User: A tyrosine sits on a strand at this site on MPT-synthase sulfurylase (ISS) from Blastocystis. How does the starting 66-residue minibinder meet it?

Target: MPTTISEELLQKMRQYATSFTKDLPPENVIHCEELWKLMSESEEYILLVDTRSDEEINVSRITGAISYSEYLERLDNENFPFVKTICYSTIGGRSCNVVKELIKKGVNAYSLEGGLIEWCNSEHGDLVDSKGNPTHLVHVFNPDYRPLFNSSYVCVY

Starting binder: QKMTAKEVYETNKGFDGFLLLIKMYYKAKAELKKSSKSSSKKKKEAEAELKEIKKYADKARKQFYA

Predicted structure:
């Protein structure tokens, strides 16, 4: 049995993910390679916002991510409009909706194309648990997304 | 009563400390941009301040995103 993600299924996932971002300006969409560079070696500082439910976040998250509710508690007009705010979800649906709302408020916001699915299949994609320790657990949101995660992940739903 | 970047980094290790360092960084970057047509001394002071803040913001980023 193959242990890697089907390329055909991944391509269909990417077509689906793109449907969420069609109404966003292209400059407000970010991909995993750029996110990794911003986290590791950029001159710019970012805020990373997980737009999933607390149940999903408590399984695992991208390191350094805060929840959307935690972000909103700290949002203020003096500081956040110019700081890159990178929002993600499992496949990009919820994060795209959040970004649309943040843009209306003047926030420099971006949605991670393909969400955790793309992140977990990327070269540098890693997740941490609620204590900050590396983990292979991931909440898939929808059982149909399970085949989209490579075999190193243990999918929860 | 204003804190240096070093003092912020050392006393505020969580997200709020990182956020404060980010705020300090972008304020200092704006001040450097304003000083581009100022005296050489004022420009060098702005550059030194930005560099110091970046040092601690980078340390916080590494801890927070590591």

Reply: That is the target's Tyr45, and the binder's second and third helices both touch it. The second also covers the target's Leu47, Arg74 and Phe80, while the third reaches Met39 and Gly64. All structures and outcomes here come from computation, not measurement.

User: The first trial is Phe64Trp, where the binder's third helix rests on the target's Gly64. Does it favour binding or disfavour it?

Reply: The prediction favours it, and this becomes the working design. Tryptophan keeps the contact and adds a hydrogen bond to Gly64's backbone, probably exploiting the access a glycine allows.

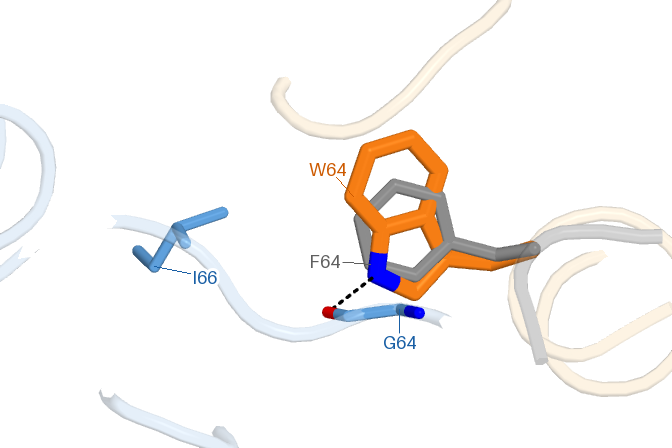
Phe64Trp beside target Gly64 and Ile66, with the old side chain gray, the new orange and target residues blue. These views use one predicted model apiece and draw its polar contacts as dashes; some don't hold up in repeat predictions, and the text doesn't count them.

User: Next come Phe18Ile, Arg61Gly and Ala66Gly. Phe18 grazes the target's Tyr45 and Ile46, Ala66 grazes Thr63, and Arg61 touches Met39, Glu41 and Tyr45 while hydrogen-bonding to the Ser42 and Glu44 backbone. Would this variant bind less well?

Reply: Yes, far less well by prediction, with no reliable placement. Losing the binder's well-connected Arg61 is a plausible cause, but no mutation is isolated.

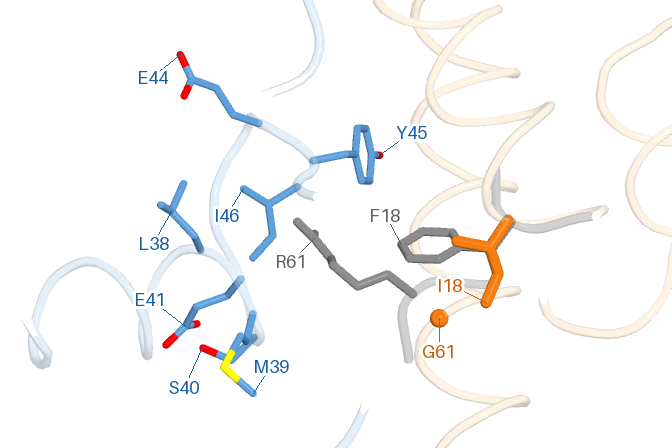
Arg61Gly and Phe18Ile overlaid on the earlier pose, near target Met39, Tyr45 and Ile46.

User: Does Phe18Tyr, at that lightly touching position on the second helix, sacrifice binding strength?

Reply: No, predicted strength improves, and Tyr18 joins the working design. It lies against the target's Tyr45 and hydrogen-bonds to the Ile46 backbone, suggesting that the added hydroxyl anchors the ring to the strand.

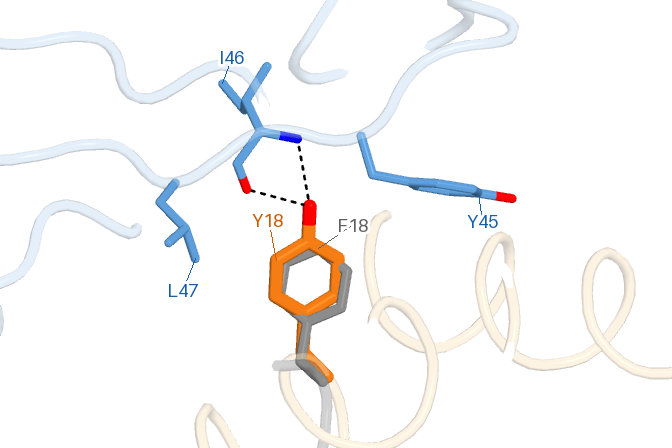
Phe18Tyr beside target Tyr45, Ile46 and Leu47.

User: How do Phe15Tyr, Lys23Arg and Tyr65Ala affect binding? Phe15 contacts the target's Leu47, Ile66 and Arg74, and Lys23 contacts Phe80. Tyr65 touches Met39, Ile46, Leu48 and Gly64, hydrogen-bonding to Ile46's backbone.

Reply: The prediction strongly disfavours them. Arg23 adds the target's Asn79, but Tyr15 loses Leu47 and Ala65 only brushes Thr63. Either loss of nonpolar contact could be responsible.

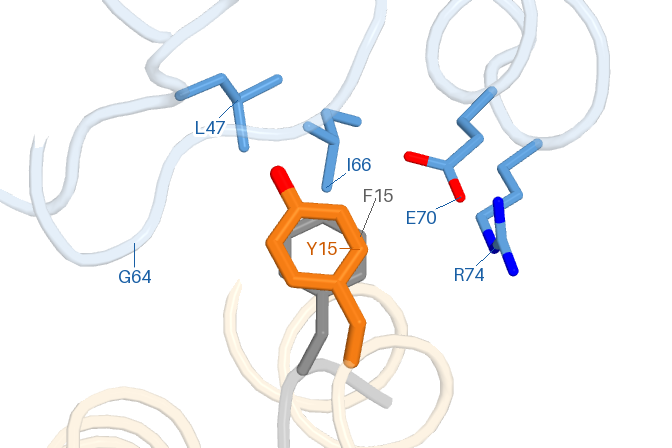
Phe15Tyr near target Leu47, Ile66 and Arg74.

User: Would Phe15Val alone, changing that same second-helix ring, bind less well than the working design?

Reply: Yes, the computed drop is large. Valine keeps only the target's Ile66, and several other binder contacts slip. It seems too short to span Leu47 and Arg74 as well.

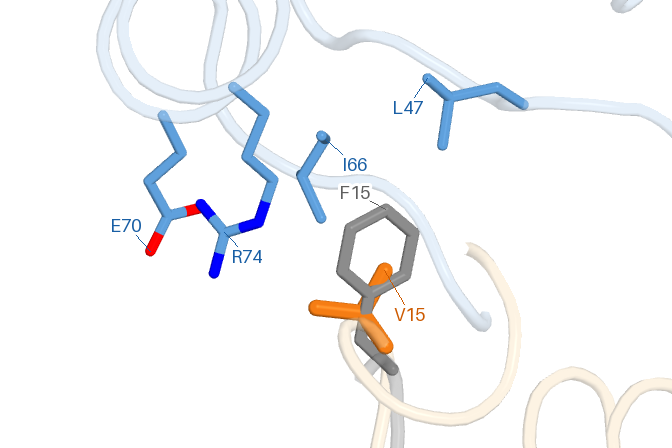
Phe15Val near target Leu47, Ile66 and Arg74.

User: Does Arg61Phe cost strength? That third-helix arginine touches the target's Met39 and Tyr45 and bonds to the Ser42 and Glu44 backbone.

Reply: No, predicted strength is preserved, and the working design stays. The ring covers the target's Met39, Glu41, Ser42 and Tyr45, so broad packing apparently makes up for the lost hydrogen bonds.

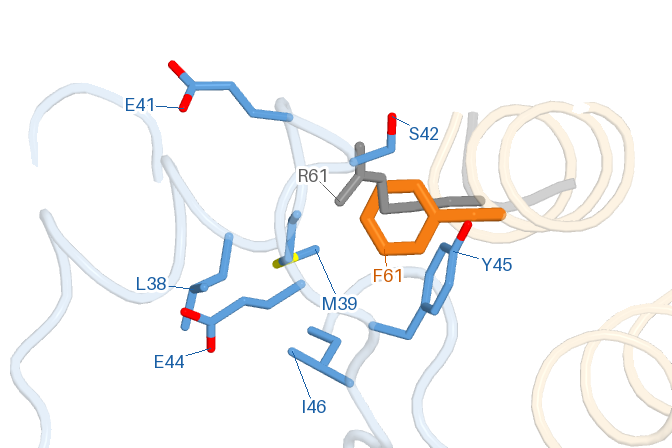
Arg61Phe among target Met39, Glu41, Ser42 and Tyr45.

User: On the same helix, Lys54 forms a salt bridge with the target's Glu43. Does Lys54Arg help or hinder binding?

Reply: Neither, the prediction suggests, so lysine stays. Arginine keeps the bridge and adds a backbone hydrogen bond to the target's Tyr45. Either positive side chain seems adequate.

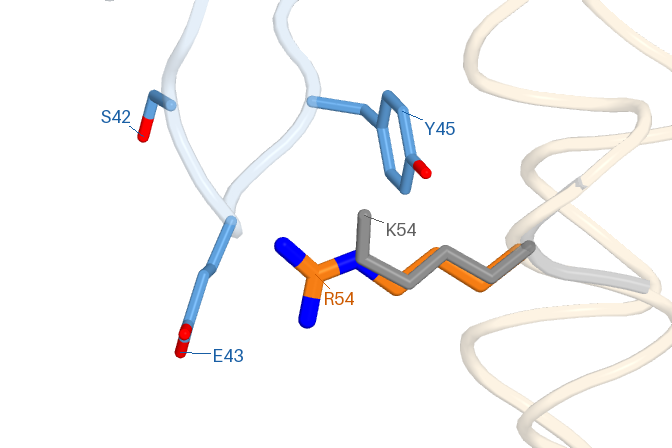
Lys54Arg near target Glu43 and Tyr45.

User: Tyr25, on the second helix, leans on the target's Tyr45. Would the Tyr25Arg variant bind less well?

Reply: No, about as well in the model, and it is not adopted. Arginine touches the target's Tyr45 and Phe82, while neighbouring contacts come and go, perhaps cancelling out.

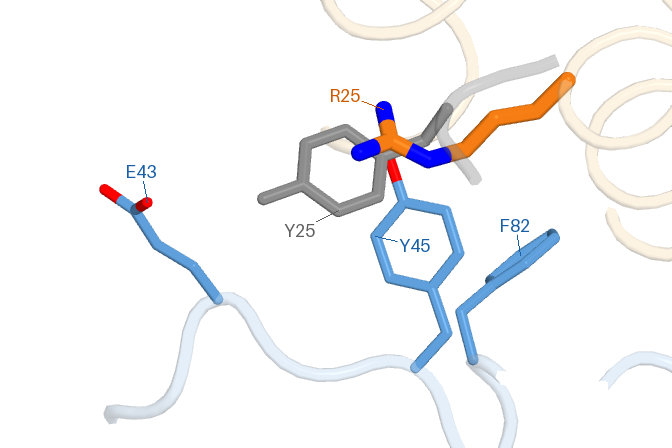
Tyr25Arg near target Tyr45 and Phe82.

User: Does combining Tyr25Arg with Phe15Ser and Tyr26Ile sacrifice strength? Phe15 still spans the target's Leu47, Ile66 and Arg74. Tyr26 touches Val83 and Tyr45, bonding to the latter's backbone.

Reply: Yes, a great deal of predicted strength. Ser15 has no lasting contact, and Ile26 moves to the target's Phe80 and Phe82, losing the hydrogen bond. Arg25 is tolerated alone, so suspicion falls on the other two.

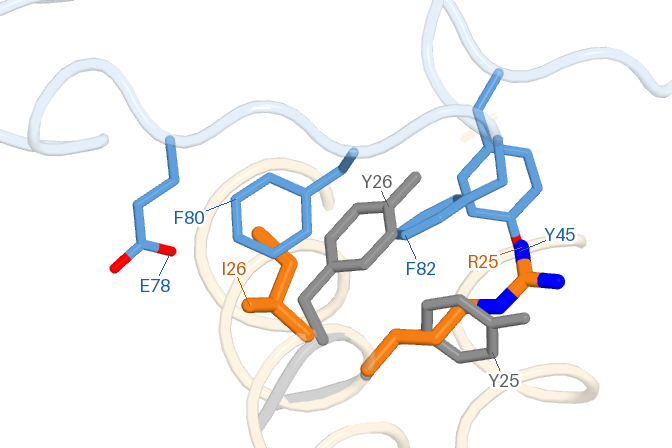
Tyr26Ile and Tyr25Arg near target Tyr45, Phe80 and Phe82, with the old binder overlaid on the new pose.

User: What does Arg61Leu do to binding, where arginine reaches the target's Met39, Ser42, Glu44 and Tyr45?

Reply: It is strongly disfavoured in the prediction. Leucine retains only the target's Tyr45. Since phenylalanine is tolerated, this position probably needs reach towards Met39 and the adjoining loop more than it needs charge.

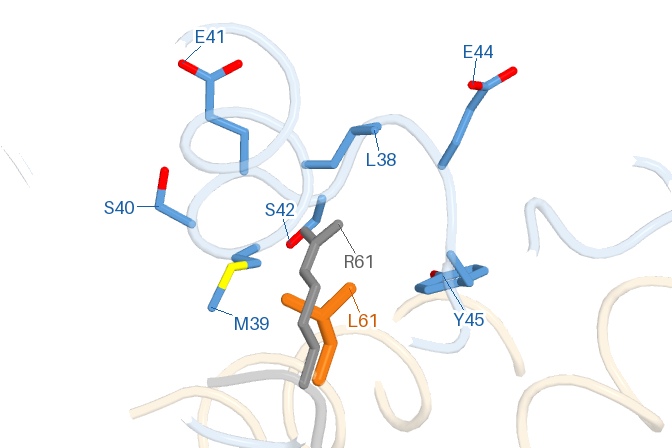
Arg61Leu near target Met39, Ser42, Glu44 and Tyr45.

User: Trp64 rests on the target's Gly64 and bonds to its backbone. Would Trp64Tyr bind less well?

Reply: No, it is expected to bind about as well, and tryptophan stays. Tyrosine makes the same contacts, plausibly because it also pairs a ring with a hydrogen-bond donor.

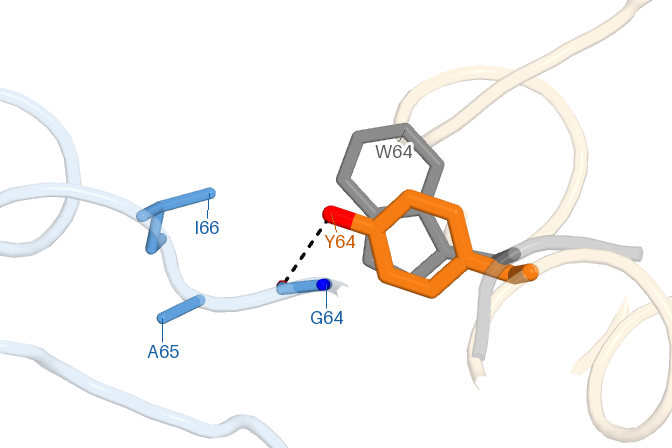
Trp64Tyr beside target Gly64 and Ile66.

User: Do Tyr26Ile, Arg61Asp and Tyr65Arg together cost strength? The original residues bond to the target's backbone at Tyr45, at Ser42 and Glu44, and at Ile46, respectively.

Reply: Yes, the predicted loss is large, and the binder finds no convincing position. Aspartate may be repelled by the target's acidic loop, and arginine may suit the nonpolar patch around Met39 poorly, but their effects cannot be separated.

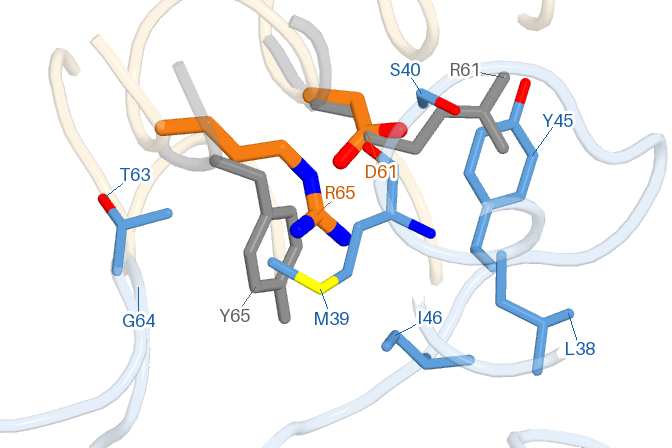
Tyr65Arg and Arg61Asp overlaid on the earlier pose, near target Met39, Tyr45 and Ile46.

User: The binder's terminal Ala66 hydrogen-bonds through its backbone to the target's Thr63. Does Ala66Thr favour binding?

Reply: The prediction is about level, so alanine stays. Threonine touches the target's Ser40 instead, and the binder's Tyr65 gains a bond to Leu48's backbone. The chain end may simply be adaptable.

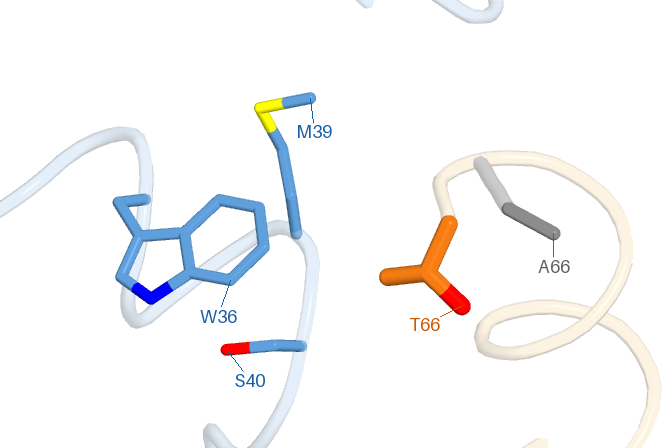
Ala66Thr near target Met39 and Ser40.

User: Would Tyr65Ile bind less well? That third-helix tyrosine contacts the target's Met39, Ile46, Leu48 and Gly64.

Reply: Yes, less well in the model. Isoleucine keeps the target's Met39 and makes a backbone bond to Thr63, but loses the rest, including the hydrogen bond to Ile46. It likely lacks both the length and the hydroxyl needed.

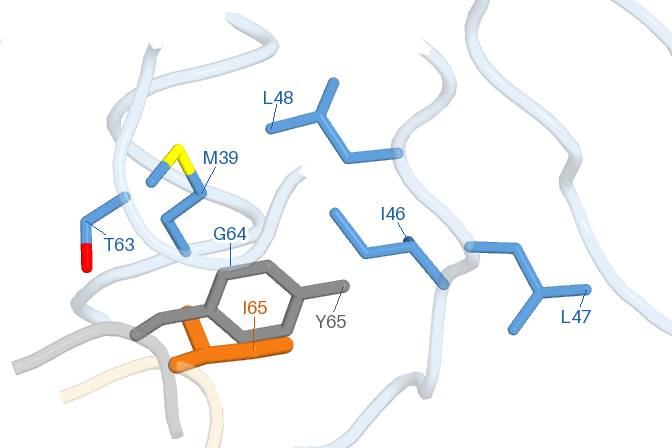
Tyr65Ile near target Met39, Ile46, Leu48 and Gly64.

User: Do Tyr18Ser, Lys23Gly and Tyr25Leu sacrifice strength? Both tyrosines touch the target's Tyr45, Tyr18 also bonds to Ile46, and Lys23 touches Phe80.

Reply: Yes, predicted strength falls sharply, with no dependable binding arrangement. Smaller side chains probably remove packing, and glycine may loosen the second helix, though blame cannot be apportioned.

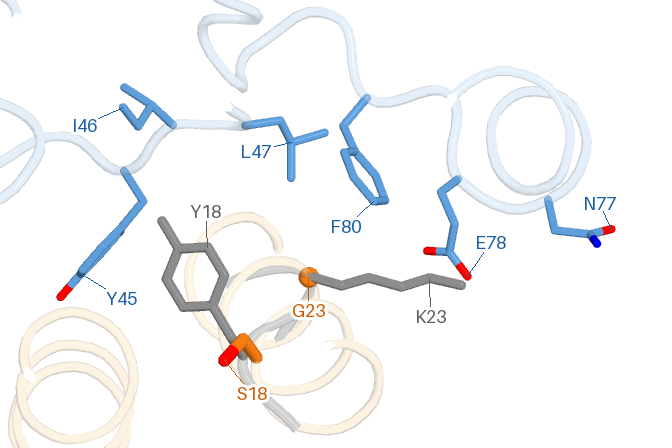
Lys23Gly and Tyr18Ser overlaid on the earlier pose, near target Tyr45, Ile46 and Phe80.

User: Do Lys29Arg, Ala57Leu and Arg61Phe favour binding or disfavour it? Lys29 has no persistent contact, Ala57 touches the target's Tyr45, and Arg61 reaches Met39, Ser42, Glu44 and Tyr45.

Reply: They favour it in the prediction, and all three enter the working design. Arg29 reaches the target's Phe82, Leu57 lies against Tyr45, and Phe61 covers Met39, Glu41, Ser42 and Tyr45. The binder's Ile22 and Tyr25 also gain Phe82. Phe61 alone is neutral, so the benefit probably involves the other two or the combination.

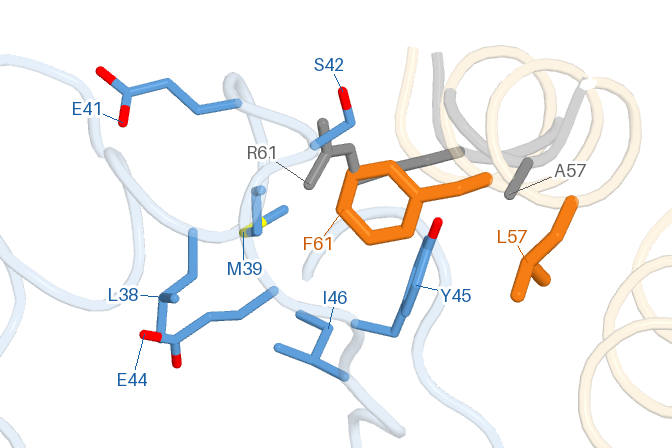
Arg61Phe and Ala57Leu near target Met39, Ser42 and Tyr45.

User: Ile22, on the second helix, now touches the target's Phe80, Phe82 and Val83. Would Ile22Leu bind less well?

Reply: No, about as well by prediction, and isoleucine stays. Leucine exchanges the target's Phe80 for Tyr45, apparently an even trade between nonpolar contacts.

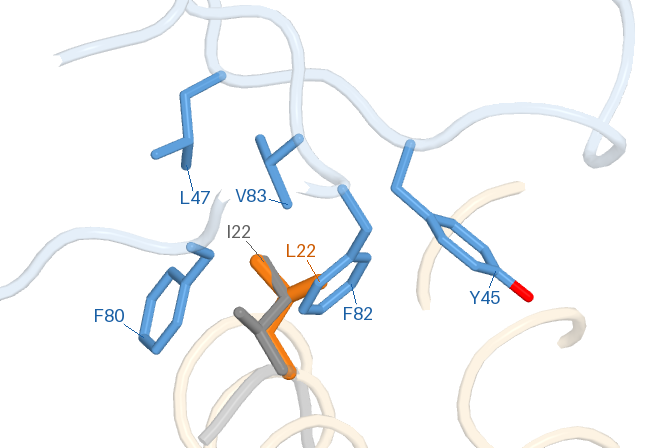
Ile22Leu among target Tyr45, Phe80, Phe82 and Val83.

User: Do Phe15Leu, Leu19Ile and Lys23Ile cost strength? Phe15 spans the target's Leu47, Ile66 and Arg74, Leu19 touches Arg74, and Lys23 touches Phe80 and now pairs with Glu78.

Reply: Yes, the modelled loss is large. Leu15 gives up the target's Leu47, although Ile19 picks it up, and Ile23 touches only Asn79. The missing ring and the missing salt bridge could both contribute.

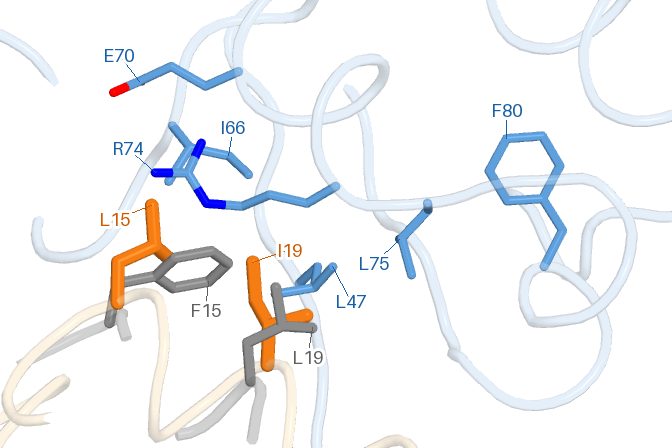
Phe15Leu and Leu19Ile near target Leu47, Ile66 and Arg74.

User: Does Trp64Gln, replacing the ring bonded to the target's Gly64, favour binding or disfavour it?

Reply: The prediction disfavours it, so tryptophan stays. Glutamine still touches and bonds to the target's Gly64, so the local contacts don't explain the drop. A ring may offer more surface, and the binder's distant Ile22 also loses its packing.

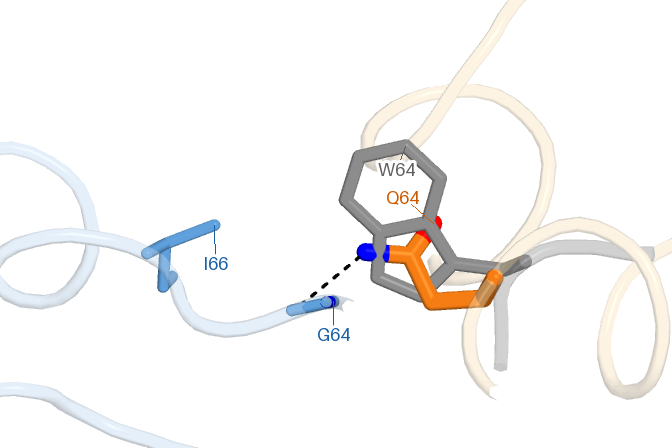
Trp64Gln beside target Gly64 and Ile66.

User: Which design comes out best overall?

Reply: The one carrying Phe18Tyr, Lys29Arg, Ala57Leu, Arg61Phe and Phe64Trp. It is predicted to bind far better than the start, with a confidently modelled interface.

Final binder: QKMTAKEVYETNKGFDGYLLLIKMYYKARAELKKSSKSSSKKKKEAEAELKEIKKYLDKAFKQWYA

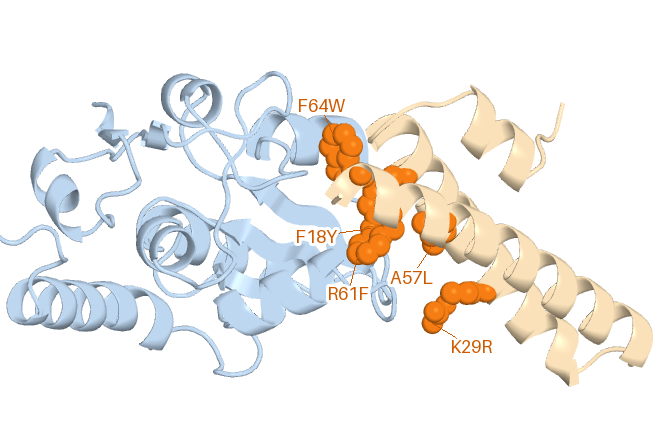
The final complex, with the target pale blue, the binder pale orange and side chains changed from the start as orange spheres.

User: What does this target want from a binder?

Reply: The predictions favour large side chains that cover nonpolar patches, especially rings that also bond to the target's backbone. On the binder, that means phenylalanine at 15 across the target's Leu47, Ile66 and Arg74, tyrosines at 18 and 65 bonding to Ile46, and tryptophan or tyrosine at 64 over Gly64. Binder position 61 suits arginine or phenylalanine, reaching from the target's Tyr45 to Met39, and 22 takes isoleucine or leucine against Phe82 and Val83. The binder's Arg29 and Leu57 are supported only as part of a combination, while 25, 54 and 66 tolerate the swaps tried singly.

The predictions argue against valine at 15, leucine at 61, glutamine at 64 and isoleucine at 65, each of which replaces a longer or broader side chain.